Minibinder designs against a Flavobacteriales 5'(3')-deoxyribonucleotidase

A phenylalanine, set on a helix between a proline and a serine, is the most distinctive residue of this site on the 5'(3')-deoxyribonucleotidase from Flavobacteriales. The binder is a helical protein of 75 residues. All structures and binding effects described here come from computational prediction, and none from an experiment.

Target sequence: MNRRETLKPILAVDMDEVLADSITLLVEQYNKAYSTHLSKQDLFGKTIYDCLPFSHISFIKEQQNRVNFYQEVAVIEGAQEGIAILSEKYDIYVVSAALEFPLSLASRCTFIAKNFPELTWKKLIFCANKPIIKADIILDDMTENLVGFGANGFLFTAYHNAKIDYPNRLNSWEEVVERLG

Starting binder sequence: NIKEQMEELLEQLKESLKANPNGSPEEKQKIVEKFEEQFIKAQKAYLDKYGYLDDGVAKIIEAFKDAVLKVEDSN

Here is the predicted structure of the unmutated complex.
Amino acid sequence: MNRRETLKPILAVDMDEVLADSITLLVEQYNKAYSTHLSKQDLFGKTIYDCLPFSHISFIKEQQNRVNFYQEVAVIEGAQEGIAILSEKYDIYVVSAALEFPLSLASRCTFIAKNFPELTWKKLIFCANKPIIKADIILDDMTENLVGFGANGFLFTAYHNAKIDYPNRLNSWEEVVERLG
Amino acid sequence: NIKEQMEELLEQLKESLKANPNGSPEEKQKIVEKFEEQFIKAQKAYLDKYGYLDDGVAKIIEAFKDAVLKVEDSN
Repeated sequence: MNRRETLKPILAVDMDEVLADSITLLVEQYNKAYSTHLSKQDLFGKTIYDCLPFSHISFIKEQQNRVNFYQEVAVIEGAQEGIAILSEKYDIYVVSAALEFPLSLASRCTFIAKNFPELTWKKLIFCANKPIIKADIILDDMTENLVGFGANGFLFTAYHNAKIDYPNRLNSWEEVVERLG
Repeated sequence: NIKEQMEELLEQLKESLKANPNGSPEEKQKIVEKFEEQFIKAQKAYLDKYGYLDDGVAKIIEAFKDAVLKVEDSN
């Protein structure tokens, strides 16, 4: 087994809000459970946790920790094509801070295997402290995960980070492919 | 300012719960809902205006959250 099959640079890619559209499902589940009308526009510059009564946050975390949560999660627009293109140039690893929600880990693995044939189980890393991972480039929706990557840390636009002024922002998989492809 | 409003709401929640120590679960929940709605509105307004939670504001939010969750846990 090759640690790096070629001399390709390593690209670390986040799962949630970069490959997996988990926020759309969470908003839908919340609205159904509480008979509310939370929209993704309400999340502009805020996390879902920022927008809810504190007593309702446990409901969201319970959904994130359901065994089959990722069975219903849609793929982020353009992610499948983007990964296929970038796999020609990069050795791609998915890095997810998923251990807060251990019961959904199996469905996270299934989601990646189903939707991204280039990304075998050997390409999945579950790690909360992503800066300790030795990758050449990182694409993530959380700025704290980009620390230490300098010009090689790219912020993928999500609702919660929309107001952050970040120099290496990419707003779509089209932009990701243009910049990194 | 918004930070002062959030501090006032925290103190009002604490005072209202303290004044009703033997309230039913429903009565305590109504007190929480009243102040929490206003607090979350202020929290969202703070994020809309500043885009970031400074350490002081983050501590106020944690204190409010702890007070709310103590009511939930006791019910």

In the starting model, that phenylalanine, target F54, lies against E36, F39 and I40 of binder helix 2 and I61, F64, K65 and V68 of binder helix 3. Further along helix 2, Q43 hydrogen-bonds to the backbone of target D50, K44 and L47 lie against target K46, and D48 forms salt bridges with target K46 and K163. All mutations are in the binder. Each design is built from and compared with the parent sequence, meaning the best one so far.

1. Due to E36D+I40L+Q43R, the predicted interaction is reinforced. The shorter D36 keeps the glutamate's contacts with target P53 and F54, including the hydrogen bond to the F54 backbone, and adds bonds to the backbone and side chain of target S55. L40 rests on target C51, L52 and P53, where isoleucine met L52 and F54. R43 keeps the bond to the target D50 backbone, adds one to the L52 backbone and lies against F54. Binder V68 also reaches target S55, while K44 and L47 lose some contact around target K46. The added hydrogen bonds plausibly explain the gain, though no mutation is tested alone. This becomes the parent sequence.

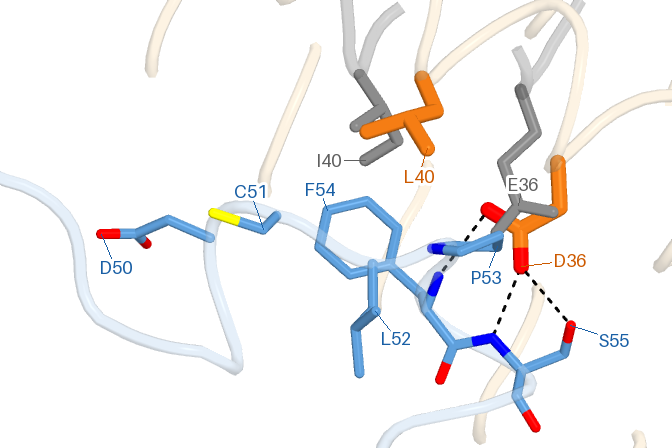
E36D and I40L beside target residues D50 to S55, with old side chains in gray, new ones in orange and target residues in blue. These views use one predicted model apiece and draw its polar contacts as dashes; some don't hold up in repeat predictions, and the text doesn't count them.

2. With Q29K+E33I+E37A+K65E, the modelled complex seems far more loosely bound. The variant has no reliable placement on the target, so only the old contacts offer clues. Binder Q29 and E33 graze target S55, and E37 grazes P53, whereas K65 lies directly against target F54. Glutamate has a shorter nonpolar stem than lysine and may bring its charge too near the ring. The parent sequence is kept.

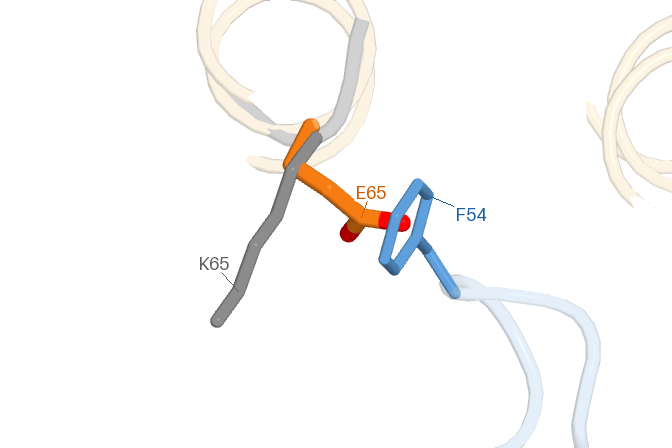
K65E near target F54, with the variant laid onto the parent's pose.

3. The D36G+F39M+K44H variant's predicted affinity for the target falls sharply, and its position becomes uncertain. Glycine has no side chain to make the hydrogen bonds that D36 forms with target F54 and S55, and it tends to destabilize helices. Methionine replaces an aromatic neighbor of target F54 with a flexible chain. K44 only brushes target C51, making it a less obvious cause. The mutations are dropped.

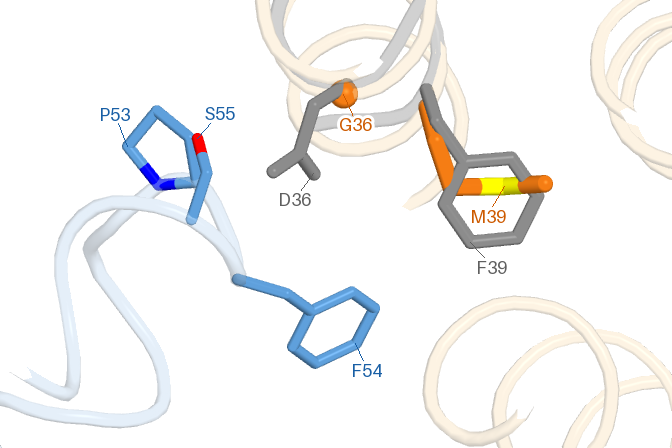
D36G and F39M near target P53, F54 and S55, with the variant laid onto the parent's pose.

4. With E33S+E37D+K65E in place, binding drops steeply, per the model, which finds no dependable arrangement for the pair. K65E recurs from design 2, with different substitutions at the peripheral positions 33 and 37. That adds to the suspicion that an acid suits target F54 poorly, but both designs also lose E33 and E37, so the cause is not isolated. The parent sequence stands.

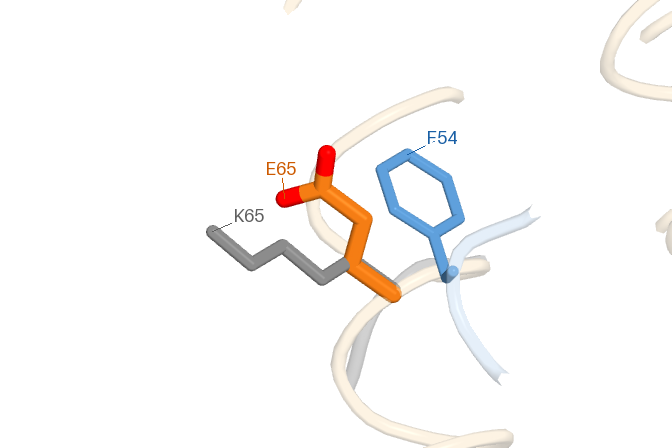
K65E and target F54, shown with the variant superimposed on the parent's pose.

5. Due to R43K+I61F+F64T+E72M, the computed interaction is severely undermined, and the binding mode is unresolved. Lysine retains the charge of R43 but lacks the broad guanidinium group suited to bonding with the target D50 and L52 backbone. Beside target F54, I61F adds bulk and F64T removes a ring, which probably distorts the fit. E72 has only marginal contact with the target. Nothing is carried forward.

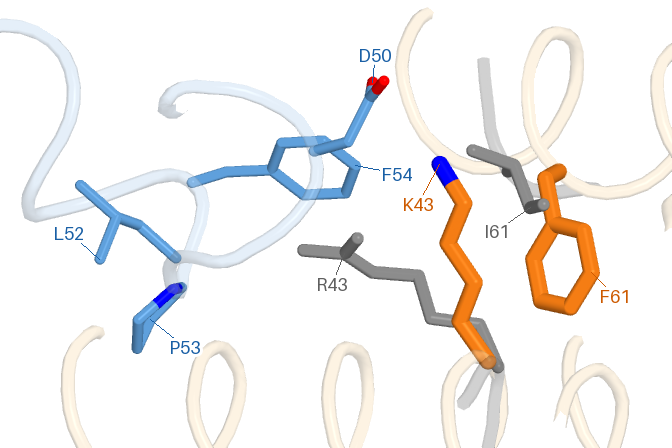
R43K and I61F near target D50, L52, P53 and F54, with the variant laid onto the parent's pose.

6. With E33D+E37A+F39Y+L40I, the predicted complex seems much looser and has no well-defined geometry. The changes at the heart of the interface look mild. F39Y adds a hydroxyl near target F54, which could be costly to bury. L40I restores the starting residue, whose branch near the backbone may fit target C51, L52 and P53 less well. The starting binder does dock with isoleucine, however, so that reversal alone is an unconvincing explanation. The parent sequence is unchanged.

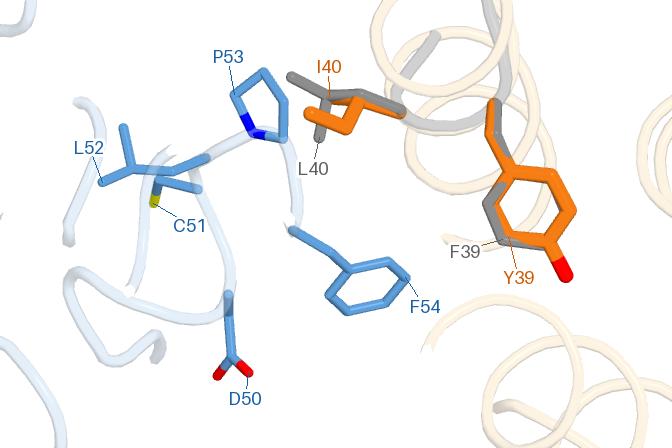
L40I and F39Y near target residues D50 to F54, with the variant laid onto the parent's pose.

7. The I61F+K65L+V68G+E72Y variant's computed affinity decreases greatly, with no trustworthy structure for the complex. I61, K65 and V68 all border target F54 in the parent sequence. Phenylalanine may crowd the ring, leucine has less reach than lysine, and glycine removes the side chain that meets target F54 and S55. Making most of these positions greasier evidently does not ensure a fit. The design is set aside.

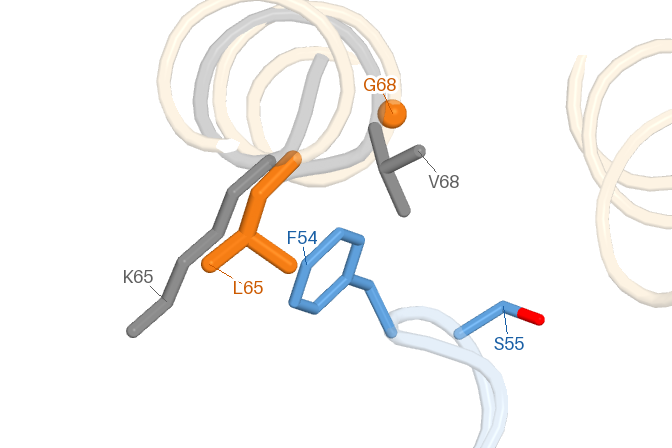
K65L and V68G near target F54 and S55, with the variant laid onto the parent's pose.

8. When Q29S+D36K+E37K+V68I is tried, modelled binding drops a long way and the binder has no clear position. D36K puts a long, positive hydrogen-bond donor where a short acceptor meets the backbone of target F54 and S55. E37K reverses the neighboring charge too, and V68I enlarges a side chain already touching the target. Losing the aspartate's bonds is a likely contributor, as in design 3. The parent sequence remains.

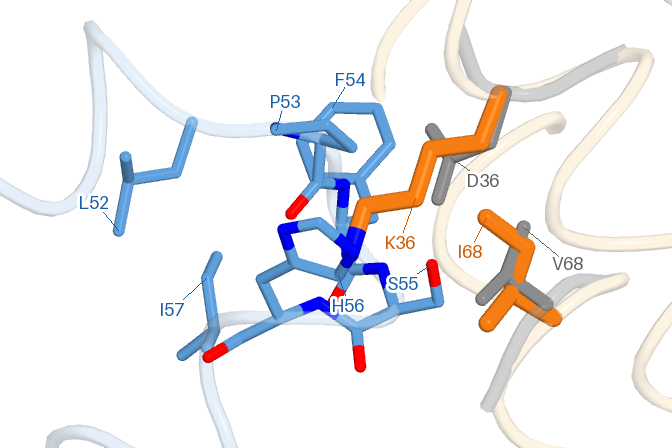
D36K and V68I near target residues L52 to I57, with the variant laid onto the parent's pose.

9. Due to D36P+L40M+F64M+E72S, the predicted interaction is badly weakened, leaving the docking uncertain. Proline cannot reproduce the bonds from D36 to target F54 and S55, and may kink helix 2. The methionines keep positions 40 and 64 hydrophobic, but their flexible chains may cover target C51 to F54 less snugly than leucine and phenylalanine do. These mutations are not retained.

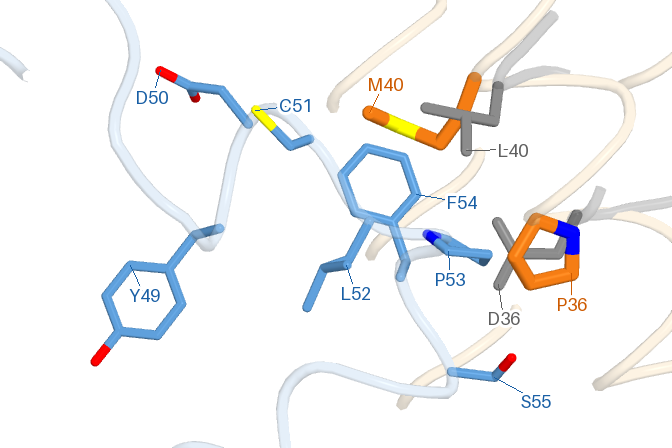
L40M and D36P near target residues Y49 to S55, with the variant laid onto the parent's pose.

10. With E37S+F64Y+K65G+E72A, the modelled complex seems far less tightly bound, and its arrangement is unreliable. E37 and E72 are at the rim of the interface, while F64 and K65 both contact target F54. Tyrosine adds a polar group near that ring, and glycine strips away the lysine stem and may loosen helix 3. Either could account for the loss. The parent sequence is kept.

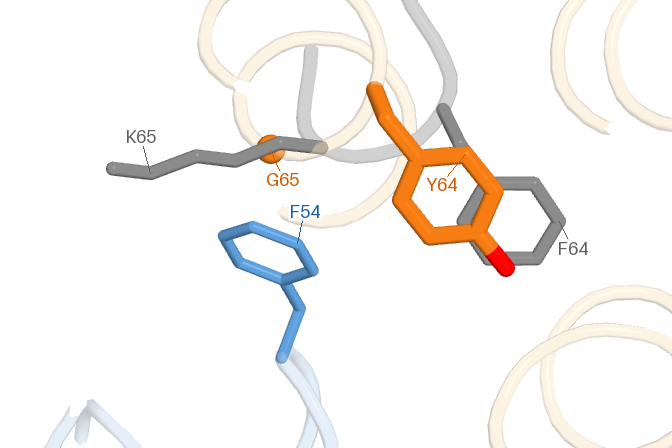
F64Y and K65G beside target F54.

11. The G23A+A42V+K44I variant's predicted affinity for the target increases. Position 23, in a loop, and position 42, on helix 2, have no regular target contact before or after. I44 skims target D50 and C51, much as lysine skimmed C51. Nearby, binder L47 now rests on target D50, and D48 regains its salt bridge with target K46. Removing a positive charge near K46 may help this end of the helix settle, although the other mutations could act through the binder's fold. This design becomes the parent sequence.

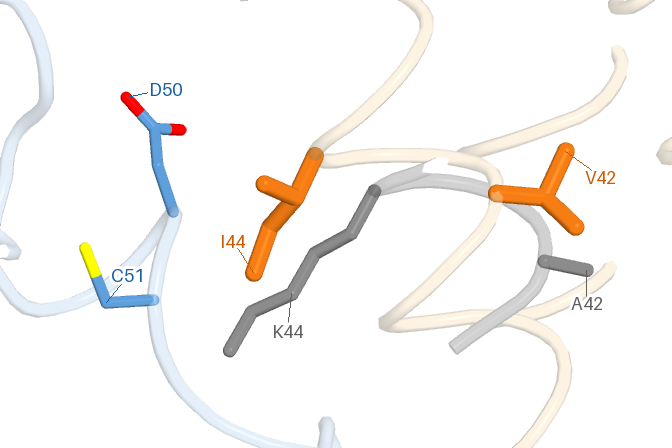
K44I and A42V, with target D50 and C51.

12. With L40H+L47Y+F64Y+V68A in place, binding drops heavily, per the model, and no convincing complex forms. Histidine brings a polar ring to the patch of target C51, L52 and P53 that L40 covers. Tyrosine is much bulkier than the L47 resting on target D50. F64Y appears again beside target F54, and V68A shortens another neighbor of that ring. With so much of the interface altered, the blame cannot be divided. The mutations are discarded.

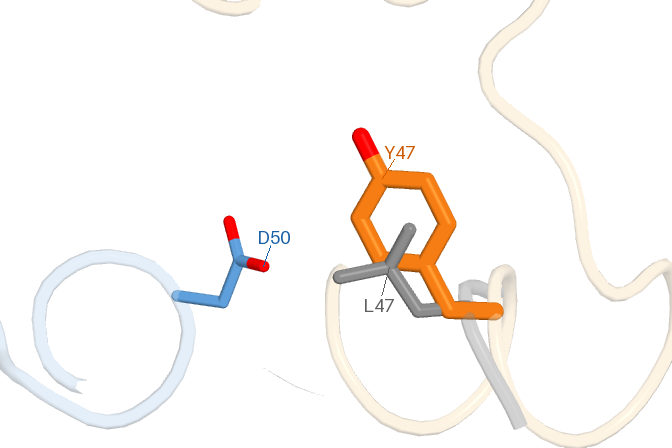
L47Y near target D50, with the variant laid onto the parent's pose.

13. Due to L40M+R43I+K65V, the computed interaction is strongly undermined, and the binder's placement is in doubt. In the current parent, R43 bonds to the backbone of target L52 and lies along F54. Isoleucine has no side-chain donor for that bond, and valine is probably too short to replace K65 against the ring. L40M, also present in design 9, reshapes the contact with target C51 to P53. The parent sequence stands.

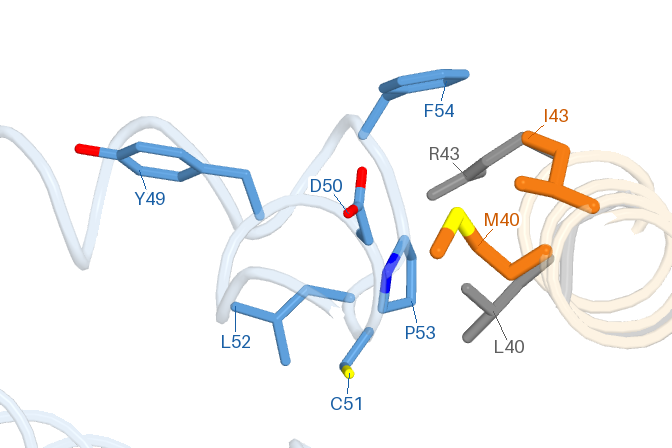
L40M and R43I near target residues Y49 to F54, with the variant laid onto the parent's pose.

14. With E33I+I44A+I61M+K65Y, the predicted complex seems much more weakly held, without a settled orientation. E33 and I44 touch the target only lightly, whereas I61 and K65 flank target F54. Methionine changes the shape on one side, and tyrosine puts a rigid ring where a flexible stem lay. Acidic, aliphatic, aromatic and glycine replacements of K65 have now all accompanied large losses, always alongside other mutations. The design is not kept.

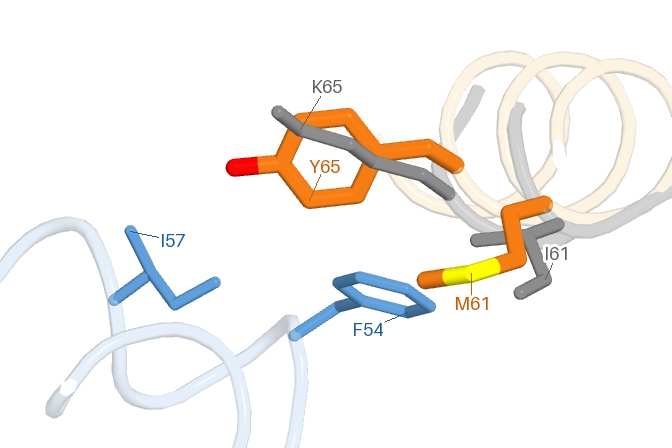
K65Y and I61M near target F54 and I57, with the variant laid onto the parent's pose.

15. The M6F+Y52S+D54P+G56S variant's modelled affinity for the target increases. None of these binder positions has a lasting target contact, with either the old or the new residue, so contacts do not explain the gain. F6 is on helix 1, S52 and P54 are in the loop before helix 3, and S56 is on that helix. Gaining a proline and losing a glycine may stiffen the connection between the two binding helices. This becomes the parent sequence.

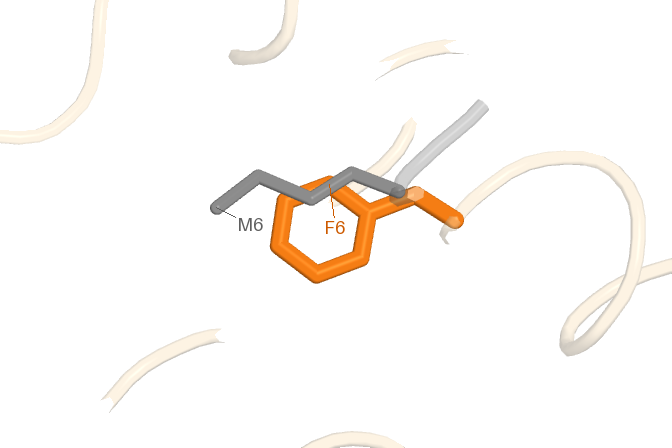
Close-up of M6F, with no target residue near enough to be drawn.

16. When K41A+K49E+A67I is tried, binding holds about steady, per the model. Positions 41 and 49 on helix 2 and position 67 on helix 3 stay out of regular contact with the target. That probably explains why removing one charge, reversing another and adding bulk have so little net effect. The parent sequence is retained.

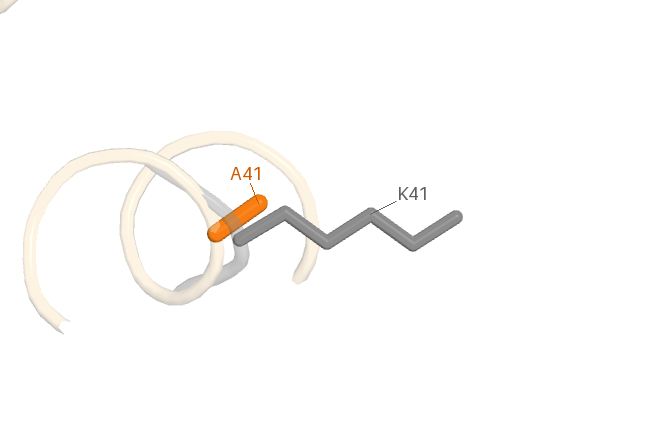
Close-up of K41A, with no target residue close enough to be shown.

17. With K14R+E33R+E72M+N75Q, the predicted interaction is essentially undisturbed. Positions 14 and 75 remain clear of the target, and R33 grazes target S55 as glutamate did. M72 makes fuller contact with S55 than E72 does, without an overall benefit. This tolerance suggests that the losses in earlier designs altering positions 33 or 72 owe more to their other mutations. The parent sequence is unchanged.

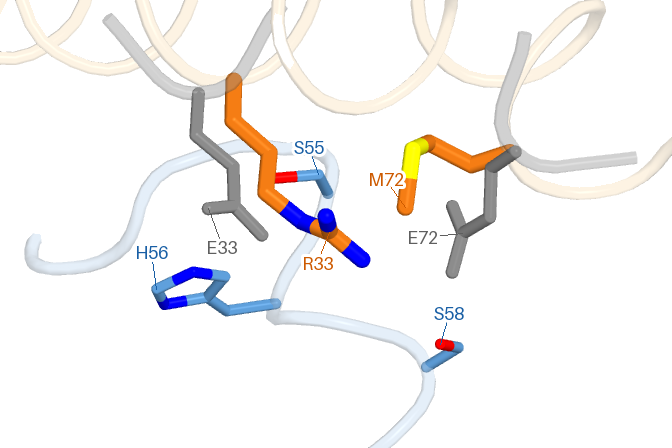
E72M and E33R near target S55, H56 and S58.

The best sequence overall is design 15, which carries E36D+I40L+Q43R, G23A+A42V+K44I and M6F+Y52S+D54P+G56S. It is predicted to bind far better than the starting binder, and its interface is modelled with confidence.

Final binder sequence: NIKEQFEELLEQLKESLKANPNASPEEKQKIVEKFDEQFLKVRIAYLDKYGSLPDSVAKIIEAFKDAVLKVEDSN

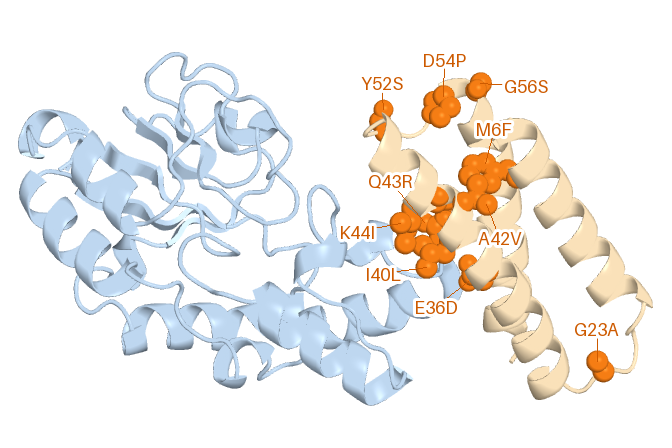
The whole final complex, with the target in pale blue, the binder in pale orange and side chains that differ from the start as orange spheres.

For this target, the predictions favor a close-fitting pocket around F54, built from phenylalanines at binder positions 39 and 64, isoleucine at 61 and the long stems of R43 and K65. Around it they favor a short acid at 36 to bond with the target F54 backbone and S55, leucine at 40 over target C51 to P53, arginine at 43 to bond with the target L52 backbone, and valine at 68 against target S55. At the other end of the site, L47 rests on target K46 and D50, and the acidic D48 pairs with K46.

The predictions disfavor designs that put glycine, proline or a positive charge at 36, add hydroxyls or bulk around target F54, or replace R43 or K65. Even conservative swaps in this core appear in designs with large predicted losses, though always in combination, so no single mutation is shown to be responsible. Rim positions 33 and 72 seem more forgiving, and once the core is in place, the predicted gains come from mutations at the edge of the interface or away from it.